Interviewer: The target is an Hpt domain-containing protein from Moraxellaceae.

Target sequence: MTFLDNHKTSVLDETTLTSLGGTSGLASPLVKRVITLYRQEAEKLVHGIENAFEVDDQEVLSRSAHTLKSSSASIGANALSHVAKHIEHLARQARIAEAKALSSVLSSEFTRLMDELNSLEQKLTLTRA

Starting binder sequence: SKKEIKQILKYIARMVSYGGKDAELRYRAKKYFKYFLILADENGLLPEEWVEDMIRLYMFFDDGDDDDFGEALDALKKILKEI

This is the structural model for those sequences.
């Protein structure tokens, strides 16, 4: 069984974003802006983590993983948040090679999340049309 | 109201400022900040010039990790001066 077996929930827990939208739920302009900003930041952070693996930059790795963990949890992206938490933990212990072993899981979960966010926004666009 | 929102922000800033690395206080601060965002948005009190900063605070408001709250605290103080 893999790293995510006991924590495998949805790639995106929509109730987190629904709650943030208050009475408007997922249709809230606030939620749309959160998703937009998150995409931009998460992409930068994943690239930053991957670069930190290449140059063995423990400080950047730890900080980028920490930020990805926090921002992902804030939108309900629990699978990606969990991967980032483990990368951060290993980086703080200077176990860079072990953290780098999670690179393929990180990339995979990031792609799955972006697909889920695309699907969610398509759903919202169609229901408004 | 604007007064209620300002009071919530002051309470959050106090928890961040005095809480340091206390995980319970950080968790509580994040919960109140989420509530603040919902109320401010519903009352039309999220000025366009703040929205990105406030969303960044929500996303980066972490519940008990190390002390990268300095940027969040500075942003909160800036917002408090402007309301």
């Amino acid at each position: 069984m893999t790293f995510l077996d006991n924590h495998k929930t949805s790639v995106l827990d929509e109730t987190t974003l629904t709650s943030l939208g208050g009475t408007s739920g997922l249709a809230s302009p606030l939620v749309k802006r959160v998703i937009t900003l998150y995409r931009q930041e998460a992409e930068k952070l994943v690239h930053g983590i991957e670069n930190a693996f290449e140059v063995d930059d423990q400080e950047v790795l730890s900080r980028s993983a920490h930020t990805l963990k926090s921002s992902s949890a804030s939108i309900g992206a629990n699978a990606l948040s969990h991967v980032a938490k483990h990368i951060e933990h290993l980086a703080r212990q200077a176990r860079i090679a072990e953290a780098k072993a999670l690179s393929s899981v990180l990339s995979s979960e990031f792609t799955r999340l972006m697909d889920e966010l695309n699907s969610l926004e398509q759903k919202l666009t169609l229901t408004r049309a | 109201s604007k007064k209620e929102i300002k009071q919530i922000l002051k309470y959050i800033a106090r928890m961040v400022s005095y809480g340091g690395k206390d995980a319970e206080l950080r968790y509580r601060a994040k919960k109140y900040f989420k509530y603040f965002l919902i109320l401010a948005d519903e009352n039309g009190l999220l000025p366009e010039e703040w929205v990105e900063d406030m969303i960044r605070l929500y996303m980066f408001f972490d519940d008990g990790d190390d002390d990268d709250f300095g940027e969040a605290l500075d942003a909160l103080k800036k917002i408090l001066k402007e309301i």

All structures and effects on binding discussed here come from computation, and none is measured.

What does M54A do in the binder's third helix?

Designer: Predicted affinity is essentially unchanged. Neither methionine nor alanine keeps a steady contact with the target, so the interface seems to have little use for this side chain. The starting design remains the parent, the best design so far, on which each variant is built.

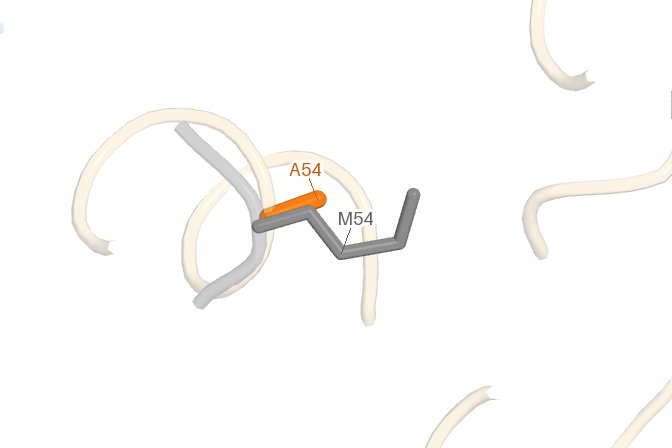
M54A, with no target residue near enough to draw; close-ups show old side chains in gray, new ones in orange and target residues in blue. In every panel, a dashed line is a polar contact in that particular model; the text goes by what most predictions agree on, which may be fewer bonds.

Interviewer: And Y58K, in the same helix?

Designer: It is predicted to weaken binding sharply. The tyrosine rests against the target's L20 and S74 and hydrogen-bonds to the S74 backbone. With lysine, the binder has no reliable placement, so its contacts can't be read. A flexible, charged chain is probably a poor replacement for a ring beside leucine. Tyrosine stays.

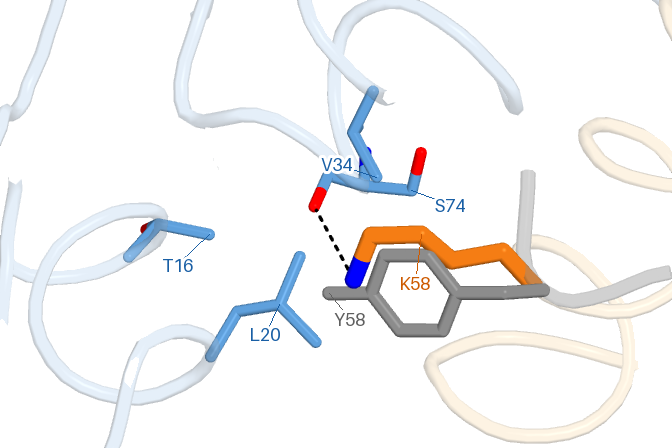
Y58K with target residues T16, L20, V34 and S74.

Interviewer: What about D63S, in the loop after that helix?

Designer: Predicted binding holds level. The aspartate has no stable contact, and serine only grazes the target's H66 and S70. Elsewhere, binder D41 gains a hydrogen bond to target S28 and binder D65 meets target R63, while binder R56 stops packing against target E41. The parent is kept.

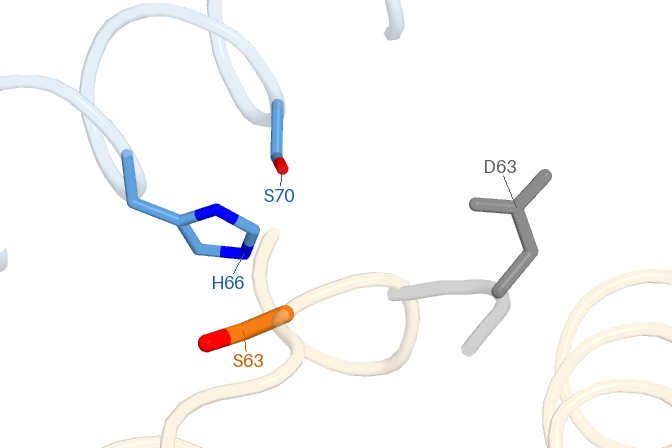
D63S near target H66 and S70, with the old binder laid onto the new pose.

Interviewer: How do K30N, E42Q and V51E fare together?

Designer: They are predicted to diminish binding, and are dropped. In the binder's second helix, N30 loses the lysine's hydrogen bond to target S74, and Q42 gives up hydrogen bonds to target T23 for contact with G22. E51 adds a salt bridge to target R33, but binder E48 loses its own, and binder K34 loses its bond to target S19. The lost polar contacts may explain the result, though no single substitution can be blamed.

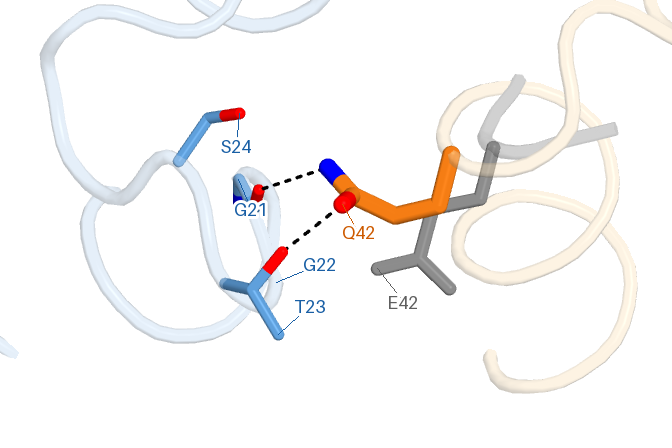
E42Q beside target G21, G22, T23 and S24.

Interviewer: What happens with M59L, in the third helix?

Designer: Predicted affinity hardly moves. Leucine retains methionine's packing against the target's L37 and Y38, and the backbone hydrogen bond to S74. The contacts with target S71 go, while binder D41 picks up target S28. Either hydrophobic side chain appears to serve, and the parent keeps methionine.

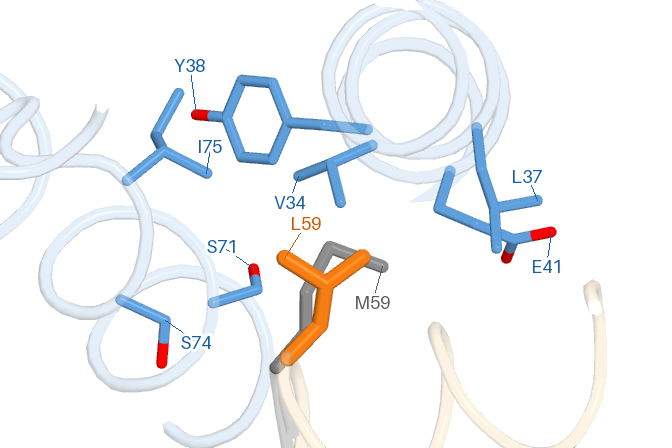
M59L among target V34, L37, Y38, E41, S71, S74 and I75.

Interviewer: And D66Y, in the fourth helix?

Designer: It makes no real difference to predicted binding and isn't adopted. Neither residue engages the target consistently, so the ring adds no steady packing.

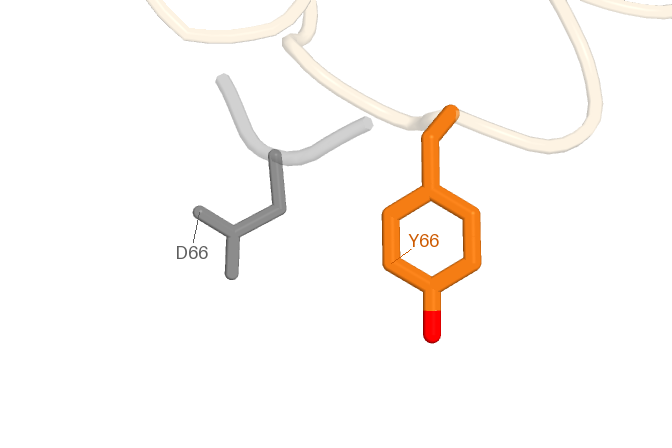
D66Y, with the old binder laid onto the new pose and no target residue near enough to draw.

Interviewer: What does D65E do in the neighboring loop?

Designer: Predicted affinity is about the same. The aspartate only brushes target H66, while the longer glutamate forms a salt bridge with target R92. An exposed ion pair competes with water, which may be why it brings no clear benefit. The parent stands.

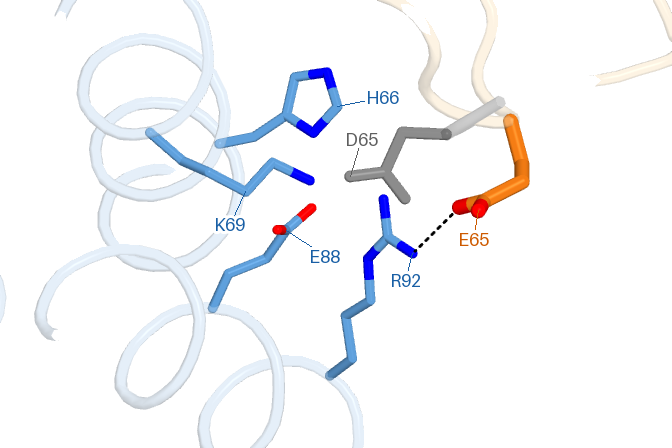
D65E with target H66, K69, E88 and R92.

Interviewer: And D66E?

Designer: This leaves predicted binding where it was. Glutamate, like aspartate and tyrosine here, finds no lasting partner on the target, and the aspartate stays.

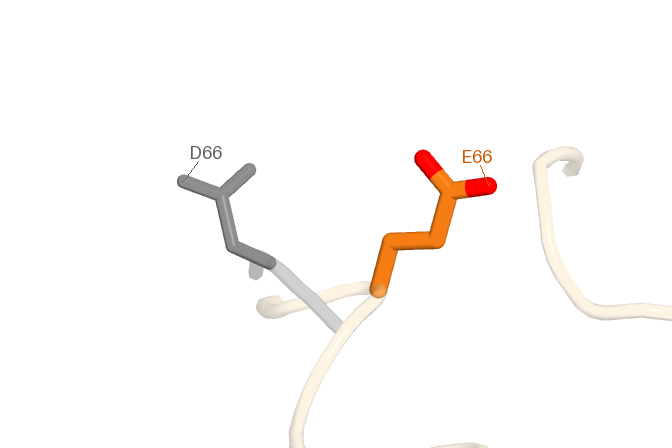
D66E, with the old binder laid onto the new pose and no target residue within drawing range.

Interviewer: What about D41Y, in the second helix?

Designer: It is predicted to strengthen binding. The aspartate lies against target L30, whereas tyrosine covers both P29 and L30. Proline and leucine offer a nonpolar surface, which plausibly suits a broad ring better than a carboxylate that prefers water. This variant becomes the parent.

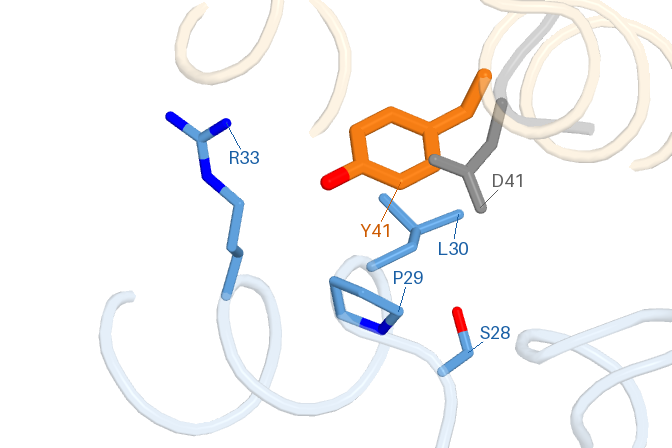
D41Y next to target S28, P29, L30 and R33.

Interviewer: On that parent, what do K34H, E42D and R56V do?

Designer: Predicted affinity is lower, so none is kept. H34 still touches target L20 but loses the hydrogen bond to S19. The shorter D42 no longer reaches target T23. V56 gives up the salt bridge to target E41 and only skims target L37. Binder D62 also loses contacts with target K69 and S70. All three side chains get shorter, so lost reach is a reasonable explanation, but their effects can't be separated.

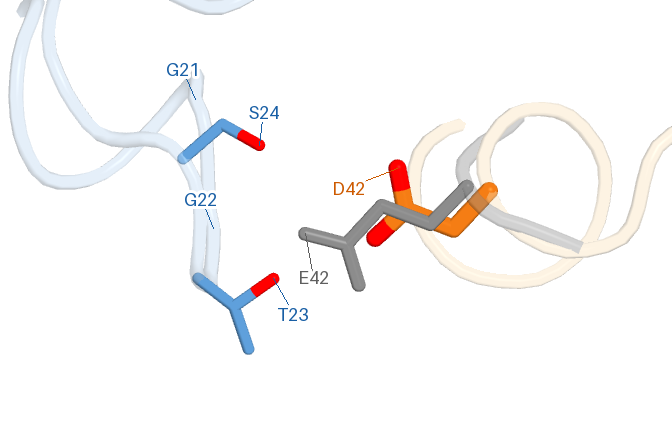
E42D with target G21, G22, T23 and S24.

Interviewer: And E42K, E52V and I55L?

Designer: That combination is predicted to diminish binding greatly, and no dependable pose emerges. In the parent, E42 bonds to target T23, E52 leans on target L37, and I55 nestles among the target's L30, R33, V34 and L37. Reversing a charge or reshaping such a central side chain could each be disruptive, but the cause is unresolved. The parent is unchanged.

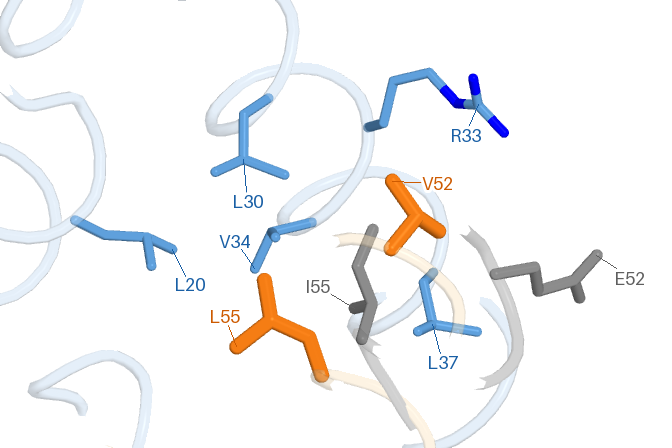
I55L and E52V with target L20, L30, R33, V34 and L37.

Interviewer: What does Y58W do?

Designer: Predicted affinity stays level. Tryptophan keeps the packing against target L20 and S74 and adds V34, but lacks the hydrogen bond to the S74 backbone. Taken with the lysine result, this suggests that an aromatic ring matters more here than the hydroxyl. Tyrosine is retained.

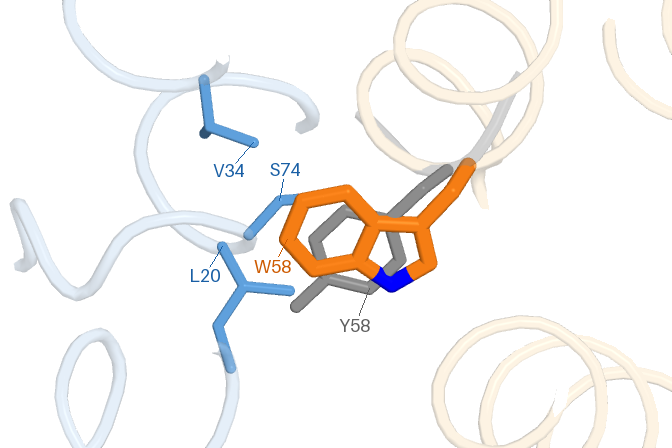
Y58W against target L20, V34 and S74.

Interviewer: How about I38L, E42N and M59W?

Designer: Predicted binding is comparable to the parent's, although many contacts shift. L38 moves from target L20 to G21 and L30. N42 leaves target T23, bonding instead to S28 and the L30 backbone and touching P29. W59 loses methionine's backbone hydrogen bonds but packs against the target's L37, Y38, E41, S71 and S74.

Binder E52 also takes over the salt bridge to target R33 from E48, while binder K30 loses target S74 and binder I55 loses target L30. Gains and losses may cancel, and nothing is carried forward.

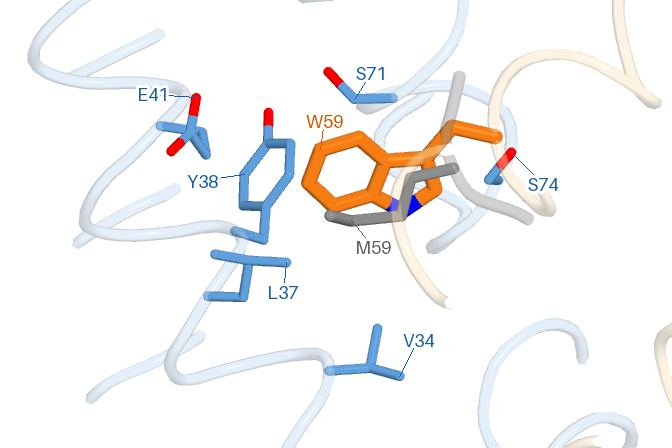
M59W among target V34, L37, Y38, E41, S71 and S74.

Interviewer: And Y41I, E48A and R56I?

Designer: Predicted affinity is much lower. I41 touches target L30 but not P29. A48 and I56 lose the salt bridges to target R33 and E41 and make no steady contacts in return. Binder Y58 also loses its hydrogen bond, though binder I38 gains contact with target G22. Removing both ion pairs along with the ring probably costs too much, but the shares are unknown. The parent stays.

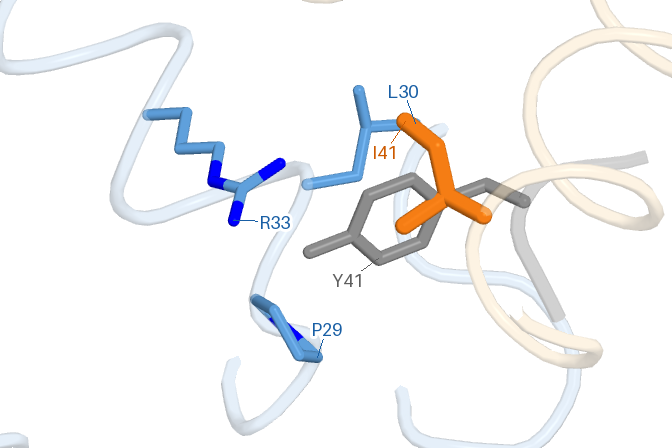
Y41I beside target P29, L30 and R33.

Interviewer: What comes of I38Q, E52F and D65T?

Designer: They are predicted to weaken binding severely, leaving no trustworthy pose, and are set aside. In the parent, I38 packs against target L20 and E52 against target L37. D65 touches target H66 and pairs with R92, close to the like-charged E88. A polar glutamine against leucine, or a bulky ring replacing an acid, could be at fault, but that is conjecture.

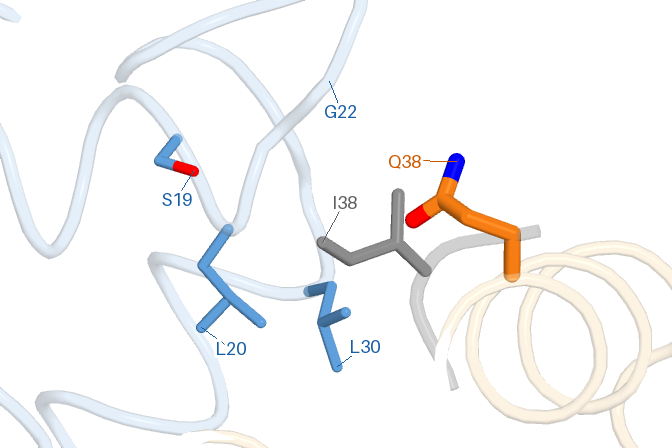
I38Q with target S19, L20, G22 and L30.

Interviewer: What about K30Q, E52D and M59L?

Designer: Together they are predicted to boost binding, and this variant becomes the parent. Q30 preserves the hydrogen bond to target S74 without a charge. D52 still touches target L37 and adds a salt bridge to R33. L59 packs against target Y38 and keeps its backbone bond to S74, but loses target L37 and S71. Binder Y41 loses target P29, and binder D62 loses its salt bridge to target K69 and its packing on S70.

The new ion pair may help, and M59L alone is neutral on the starting design, but the gain can only be assigned to the set.

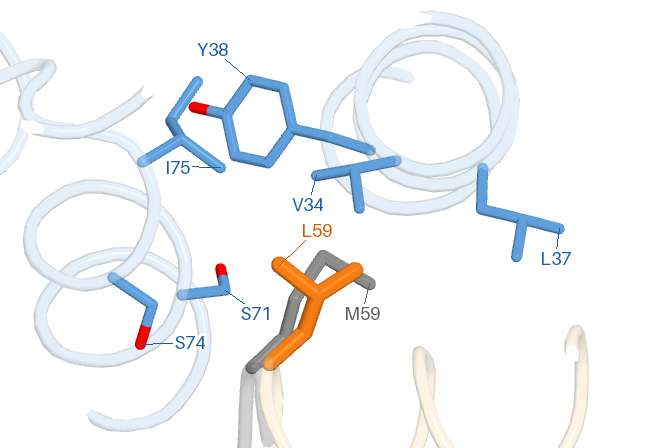
M59L with target V34, L37, Y38, S71, S74 and I75.

Interviewer: And D62G, in the loop?

Designer: Predicted affinity falls. The aspartate's backbone hydrogen-bonds to target H66 and S70, whereas glycine's bonds to S74. Binder Q30, L37 and F60 lose contacts with target S74, L30 and E41, respectively, while binder Y41, L59 and D67 gain target P29, S71 and R92. Glycine's flexibility may let the loop rearrange and shift the binder. Aspartate stays.

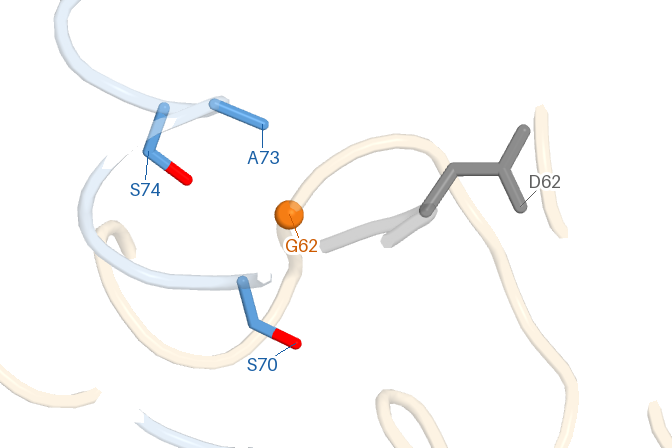
D62G near target S70, A73 and S74, with the old binder laid onto the new pose.

Interviewer: Which design comes out best overall?

Designer: The one carrying K30Q, D41Y, E52D and M59L. Its predicted affinity is much higher than the starting design's, and its interface is modelled with confidence.

Final sequence: SKKEIKQILKYIARMVSYGGKDAELRYRAQKYFKYFLILAYENGLLPEEWVDDMIRLYLFFDDGDDDDFGEALDALKKILKEI

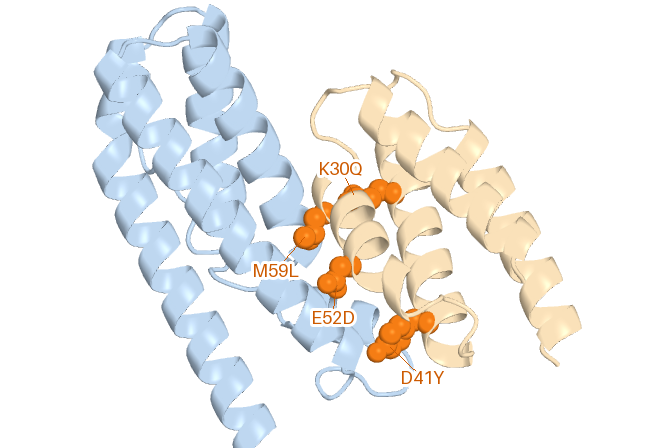
The final complex, with the target pale blue, the binder pale orange and side chains that differ from the start as orange spheres.

Interviewer: What does this target want from a binder?

Designer: The predictions favor nonpolar cover for the target's L20, L30, V34, L37 and Y38. On the binder, that means aromatic rings at 41 and 58, a hydrophobic residue at 59, and aliphatic side chains at 37, 38 and 55. Binder F60 extends the packing to target T67 and S71.

Around that core, they favor binder acids at 48 and 52 facing target R33, and binder R56 facing target E41. Binder Q30, K34 and E42 supply hydrogen bonds to target S74, S19 and T23, while the backbone of binder residues 62 to 64 holds target H66. Evidence for these polar side chains comes from combined substitutions, so their individual worth is less certain.

The substitutions tried at binder positions 54, 63, 65 and 66 offer little on their own. The predictions argue against lysine at 58, glycine at 62, and stripping away several polar contacts without replacing them.